The starting design was an 84-residue helical minibinder, set against a Micrococcales (S)-ureidoglycine aminohydrolase cupin domain-containing protein. All structures and outcomes here were computed, with nothing measured in a lab.

Target sequence: MSAGGESAADEAAAVTGAGGVTGMQPGSVVHARGASLSHEPVEGWQKVSGEPTTAAHELGAFAGTEFGLWEMSAGSMLDVEADEVFLVIGGTATVEFLEPELPSIDLEPGSIVRLGEGMRTRWTVTGAPLRKLYVVEGGE

Starting design: SREERFEEALKEFRRNFDDFQKELQDSPDSDEAFRDFMDRNKPRVEFLLEAMENGEILEGFGSYEDRKLLRVMSFYYDKYQELQ

Predicted complex (target, then binder):
Amino acid sequence: MSAGGESAADEAAAVTGAGGVTGMQPGSVVHARGASLSHEPVEGWQKVSGEPTTAAHELGAFAGTEFGLWEMSAGSMLDVEADEVFLVIGGTATVEFLEPELPSIDLEPGSIVRLGEGMRTRWTVTGAPLRKLYVVEGGE
Amino acid sequence: SREERFEEALKEFRRNFDDFQKELQDSPDSDEAFRDFMDRNKPRVEFLLEAMENGEILEGFGSYEDRKLLRVMSFYYDKYQELQ
Repeated sequence: MSAGGESAADEAAAVTGAGGVTGMQPGSVVHARGASLSHEPVEGWQKVSGEPTTAAHELGAFAGTEFGLWEMSAGSMLDVEADEVFLVIGGTATVEFLEPELPSIDLEPGSIVRLGEGMRTRWTVTGAPLRKLYVVEGGE
Repeated sequence: SREERFEEALKEFRRNFDDFQKELQDSPDSDEAFRDFMDRNKPRVEFLLEAMENGEILEGFGSYEDRKLLRVMSFYYDKYQELQ
């Protein structure tokens, strides 16, 4: 008898199925490294090299914030950032800060990064995919 | 509907935002370009912000990218107000 061939994708799907309540419930768990995310091509202005794609999956809201998973495939893209804290779960990349101009940073699993509103950045993912847990200001 | 107006306004803002970002790639000194961009979009941005502040039925609206764009829009509007 199968104990349920559950994967991290099944875990993510279960979270999204919570009726009437958006996101993770107290007591629930998501195994971030194995969750399946649906990618889309970046916008035309964002593409610098390669064919990068990104995925995002909102996991929930808590204490005036929204949090979730974001992922980028190999390649380079431009972005304009919102106010954010993130933790790298997997992959490697470099982030260049174009405006304001700051020293670039190298990302690896365990990196914690603070981004400010309106920063213009260039992301280059070399150890794909780069996956992060993000926390941003909630819309409520 | 008001929801349809919101979606149409956001699509138009995104189109203009994308064009503005392309301009910035060639011209890093952006103050005049930013002011021009915001001047052209002011009524649209104010409508979008008002709808968000009023708790419009937009919960579950849009993709992650749409919601991120709205946060950037809000920041741009604050910056624009400071330049006035």

The binder sat on its first and third helices. In helix 1, F17, D18, Q21 and K22 gathered around target W45, with L24 against target R120. In helix 3, Y64 lay on target A56, W70 and Y134, V72 on target V80, and F75 on target E117 and G118. Binder R67, K68 and R71 formed salt bridges to target carboxylates, with R71 also touching target A82, V136 and the E137 backbone.

The first mutant combined Q21N, F75Y and D78R, and its predicted affinity rose above that of the start. N21 stayed on target W45 and added a hydrogen bond to target R120, while Y75 kept the old ring's packing. D78 had made no steady contact, but R78 paired with target E117, plausibly a better charge for this acidic surface. All three changes were carried forward.

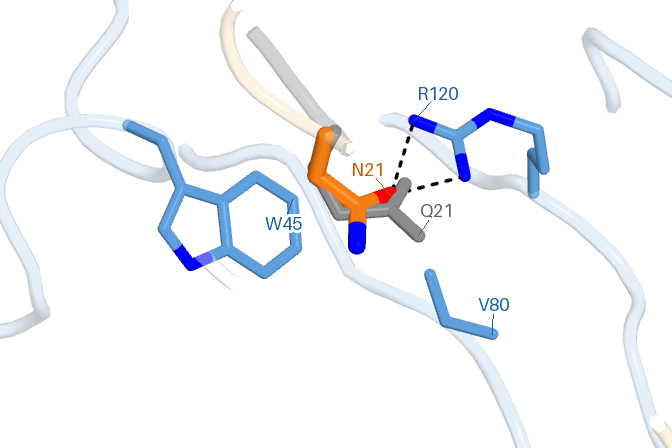
Q21N beside target W45, V80 and R120, with the old side chain gray, the new one orange and target residues blue. Here and below, any dashes link polar atoms that lie close in one sampled model; some don't hold up in repeat predictions, and the text doesn't count them.

With N21D, K22Q and V72L introduced, predicted binding weakened sharply, and the binder could no longer be placed reliably. N21 had touched target W45 and R120, K22 had grazed W45, and V72 had rested on target V80. Without a trustworthy complex, I could not tell which change mattered.

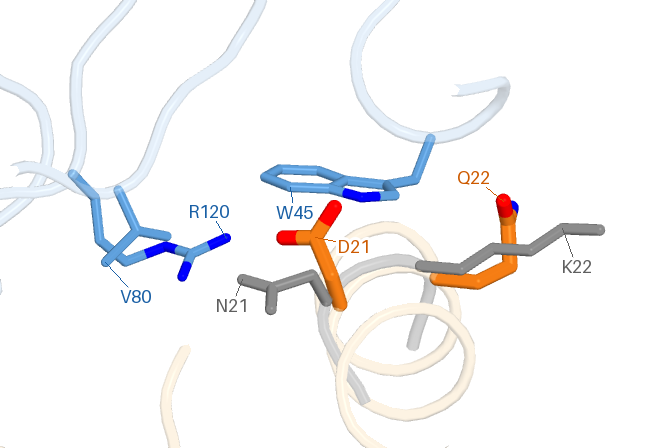
N21D and K22Q near target W45, V80 and R120, with the mutant laid onto the earlier pose.

After D18T, N21L and R71I, the complex was expected to form far less readily, again with no dependable pose. D18 and N21 had hydrogen-bonded to target W45 and R120, respectively. I suspected R71I, since isoleucine could replace neither arginine's salt bridge to target E66 nor its hydrogen bond to the target backbone.

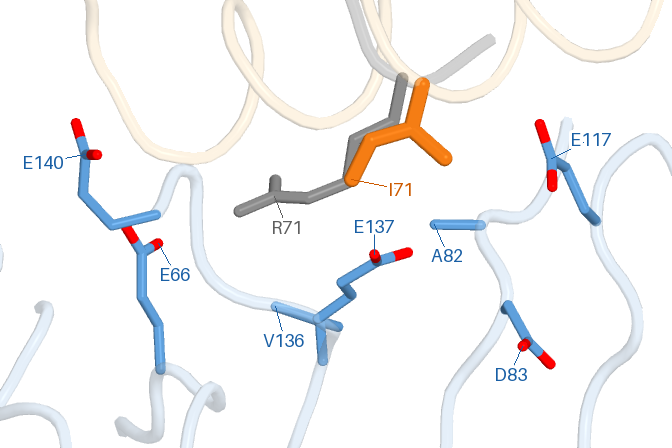
R71I among target E66, A82, V136 and E137.

The D18S, F20Y, K42I mutant's predicted affinity climbed above the best design so far. S18 gave up a hydrogen bond to target W45 but stayed against the ring. It also removed a negative charge beside target E43, which now paired with binder R14. That relief seemed the likeliest explanation, as binder positions 20 and 42 made no steady target contact before or after. All three were kept.

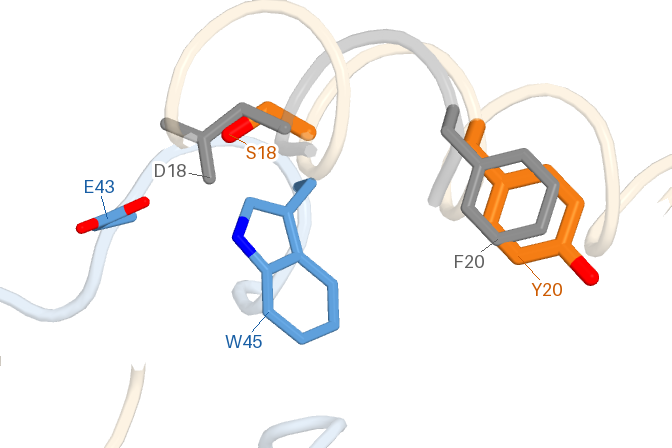
D18S and F20Y, with target E43 and W45.

Introducing Q25F, E59Y and R78Y weakened predicted binding. F25 packed against target W45 and L78 but lost glutamine's hydrogen bond to the W45 backbone. In the binder's loop, E59 had only brushed target V21, whereas Y59 reached V21, G60, E66 and G139. Y78 lost the salt bridge to target E117, so the added packing may not have repaid the missing polar contacts.

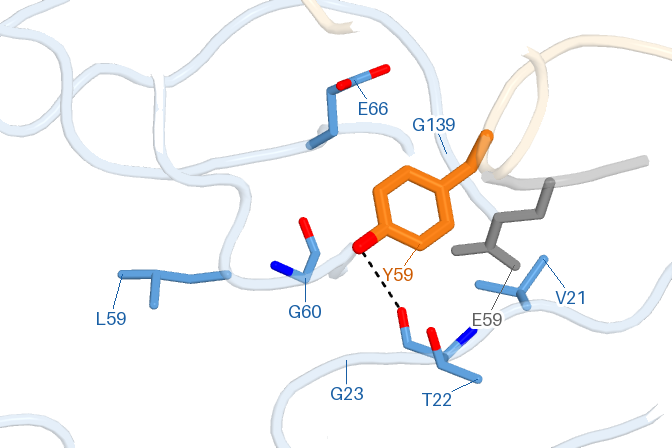
E59Y near target V21, G60, E66 and G139, with the old binder laid onto the new pose.

With E59V, R67Q and S74K, the modelled complex formed about as readily as the best design so far. V59 settled against target V21, and K74 just reached target E140. Q67 gave up the salt bridges to target E58 and E66, suggesting that these were dispensable or their loss was offset. The changes were not retained.

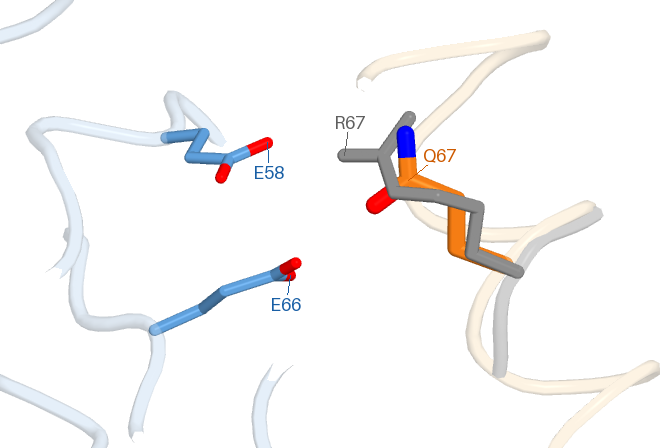
R67Q beside target E58 and E66.

The F17I, L24Y, S63F mutant's predicted affinity sank below the best design so far. Y24 still lay on target R120, and F63 lost only a glancing touch on target E58. The smaller I17, however, no longer held target W45 and V80, and binder S18 also left W45. New hydrogen bonds from binder N21 and Y76 to R120 apparently did not compensate.

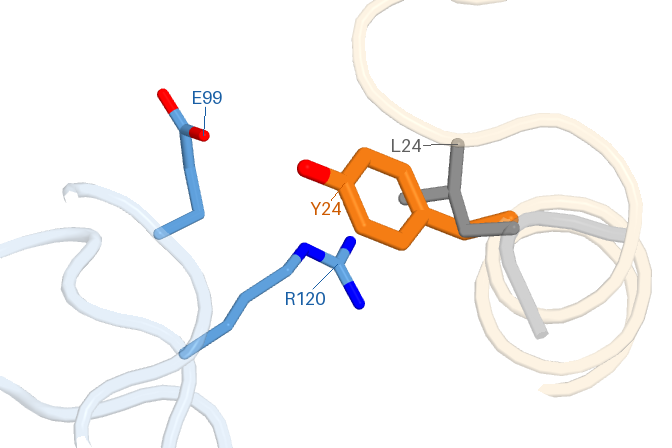
L24Y with target E99 and R120.

When F17W, Y64W and R78K went in, computed binding weakened. Both tryptophans kept their predecessors' packing partners, and W64 exchanged a backbone hydrogen bond to target E58 for a hydrogen bond to target Y134. Binder S18 and L24 lost their packing, perhaps displaced by the extra bulk. K78 made no bridge to target E117, hinting that positive charge without arginine's reach was insufficient.

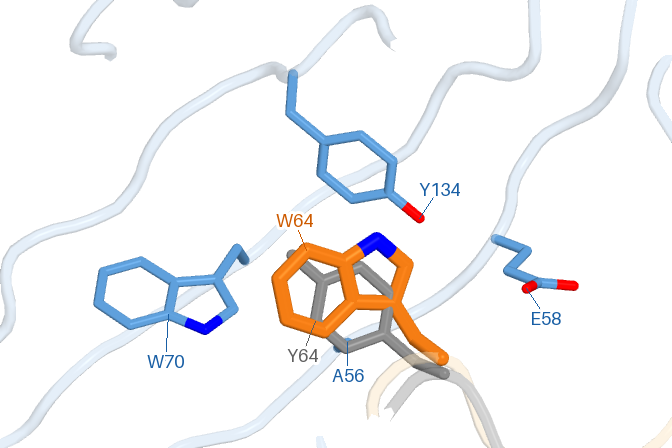
Y64W among target A56, E58, W70 and Y134.

After R14E, S18P and L24A, the complex was predicted to form much less readily. E14 gained contact with target W45 but turned the salt bridge to target E43 into a like-charge pairing. P18 still touched W45, though proline probably strained helix 1, and A24 scarcely reached target R120. Binder N21 and Q25 also lost their hold on W45.

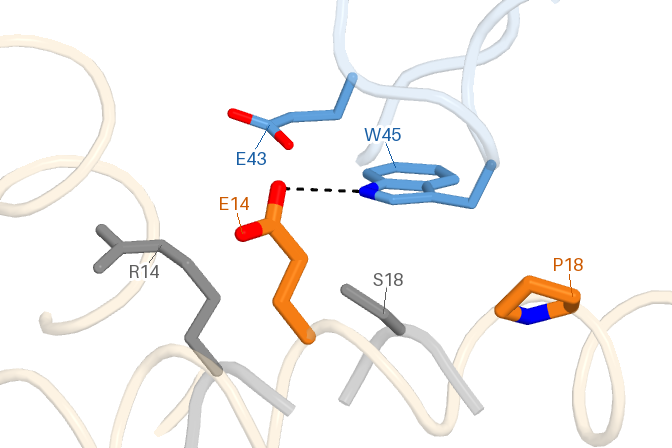
R14E and S18P beside target E43 and W45.

The N21M, K22Y, V72I mutant's predicted affinity stayed about level with the best design so far. M21 extended its packing from target W45 to V80, Y22 added hydrogen bonds to the backbone of target G44 and W45, and I72 remained on V80. Losing binder S18's packing and the bridge from binder K68 to target E81 may have cancelled those gains. The set was dropped.

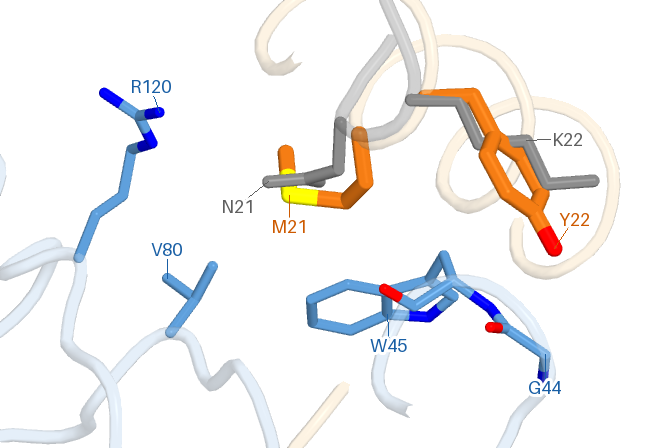
N21M and K22Y with target G44, W45, V80 and R120.

Introducing K22I, S30K and E65R improved predicted binding. I22 took over lysine's place on target W45, and position 30 had no steady target contact either way. E65 had merely grazed target T54, but R65 hydrogen-bonded to it, formed a salt bridge with target E40 and bonded to the backbone of E40 and P41. Binder N21 regained its bond to target R120, while Q25 let go of target W45 and L78. R65 looked like the main gain, though it was not tested alone. All three were carried forward.

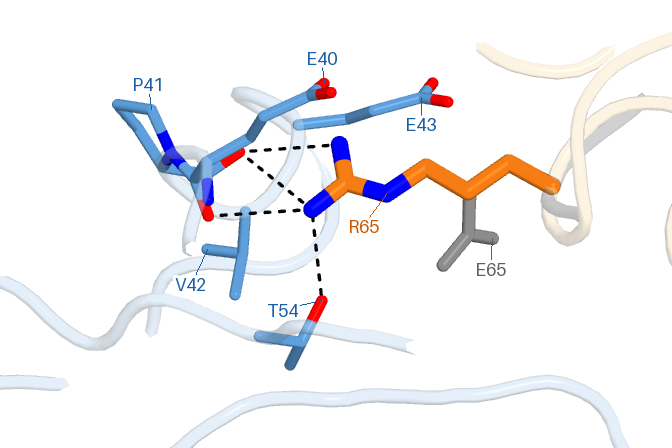
E65R with target E40, P41 and T54.

With N21Q, D26G and E59P, the complex was expected to form about as readily. Q21 stayed on target W45 but lost the hydrogen bond to target R120, while binder Q25 recovered its contacts. Position 26 remained out of contact, and P59 removed a negative charge near target E140. The R120 bond thus seemed replaceable, and the best design so far stood.

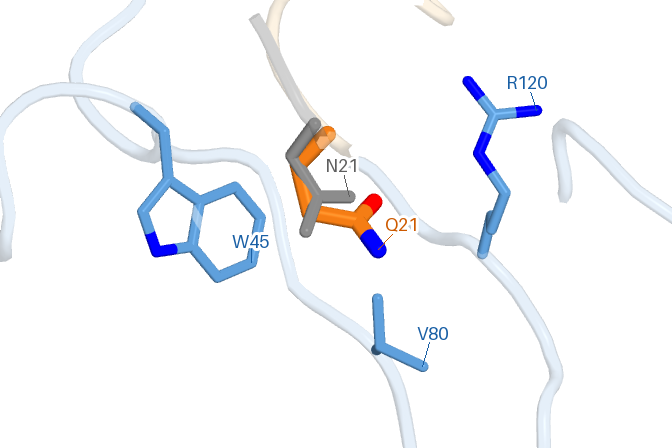
N21Q beside target W45, V80 and R120.

The F17M, L24D, R71H mutant's predicted affinity fell far below the best design so far, and the pose shifted. M17 kept target W45 but lost V80. D24 hardly touched target R120, despite their opposite charges. H71 retained only target A82, losing E66, V136 and E137, probably because histidine is shorter and mostly uncharged. Binder Y64 also came off target W70.

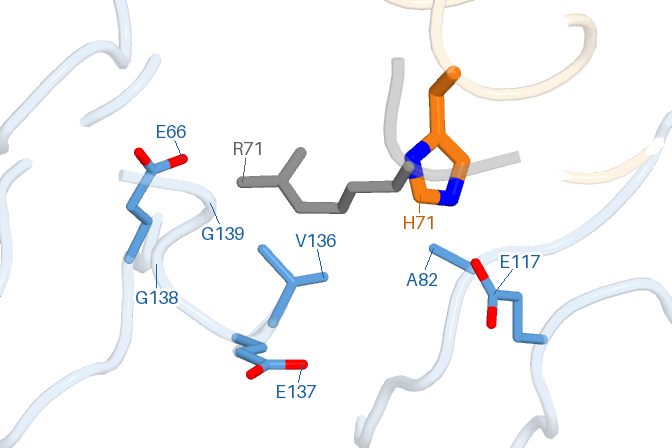
R71H among target E66, A82, V136 and E137.

With E23A, L58F and R67H introduced, predicted binding stayed about the same, and none was adopted. Binder positions 23 and 58 made no steady target contact in either form, and H67 lost the bridge to target E66. Once again, R67 appeared expendable.

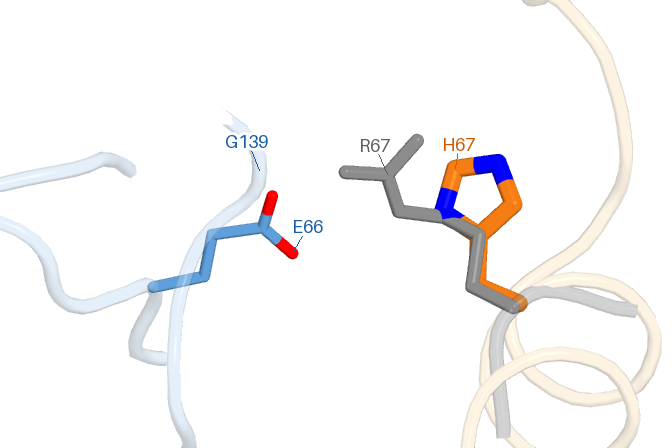
R67H near target E66 and G139.

After N21W, E59Y and Y75K, the modelled complex formed far less readily. W21 spread over target W45, V80 and R120 but lost the hydrogen bond to R120. Y59 removed the like-charge pairing with target E140 without finding a partner, and K75 still lay on target E117 and G118. These contacts did not explain so large a drop, although binder R71's loss of packing on target A82 and V136 may have contributed.

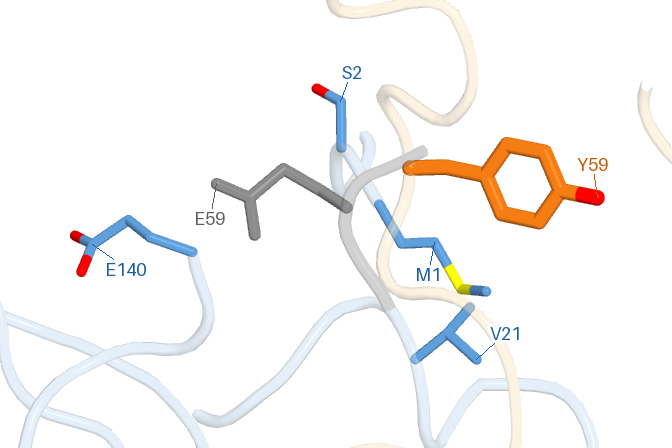
E59Y with target M1, S2, V21 and E140.

The L24R, R65E, V72I mutant's predicted affinity held roughly level with the best design so far, so it was not kept. R24 stayed on target R120 despite their like charges and gained a salt bridge to target E99, while I72 still covered target V80. E65 lost the whole network with target E40, P41 and T54. Either the new bridge compensated, or R65 mattered less than its contacts suggested.

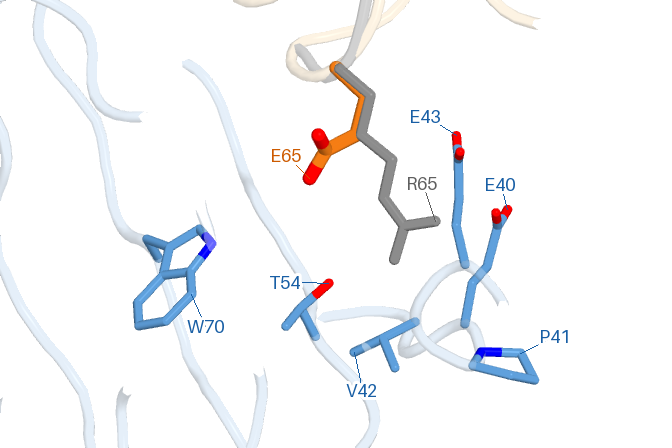
R65E near target E40, P41, T54 and W70.

The best design overall therefore carried D18S, F20Y, Q21N, K22I, S30K, K42I, E65R, F75Y and D78R. It was predicted to bind far better than the start, with a confidently modelled interface.

Final design: SREERFEEALKEFRRNFSDYNIELQDSPDKDEAFRDFMDRNIPRVEFLLEAMENGEILEGFGSYRDRKLLRVMSYYYRKYQELQ

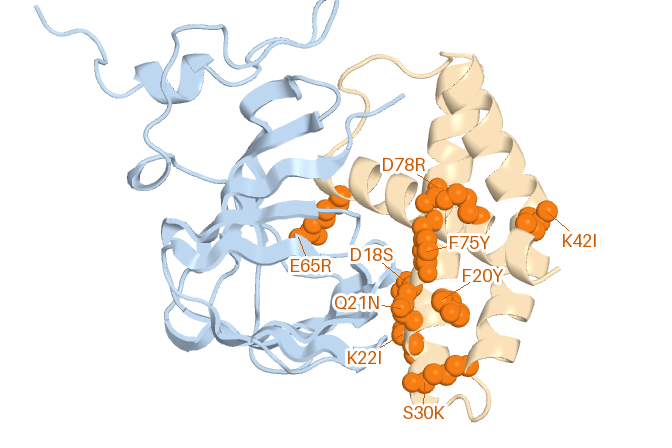
The final complex, with the target pale blue, the binder pale orange and side chains that differ from the start as orange spheres.

Taken together, the predictions favored packing around target W45 and V80, with positive charges aimed at the surrounding carboxylates. The packing came from binder F17, a small uncharged residue at 18, a medium-sized neutral one at 21, isoleucine at 22 and valine or isoleucine at 72. Leucine or arginine at 24 suited target R120, and tyrosines at 64 and 75 covered the target's W70 and G118 patches. Among the binder's charges, R71 and R78 had the best support, alongside R14 facing target E43 and, less certainly, R65 facing target E40. K68 paired with target D79 and E81 but was never varied, while R67 could be spared.

Since changes always came in groups, the warnings remained inferences. The predictions disfavored acidic side chains beside target E43, proline within helix 1, replacing F17, shortening L24, R71 or R78, and adding bulky rings merely to gain contacts.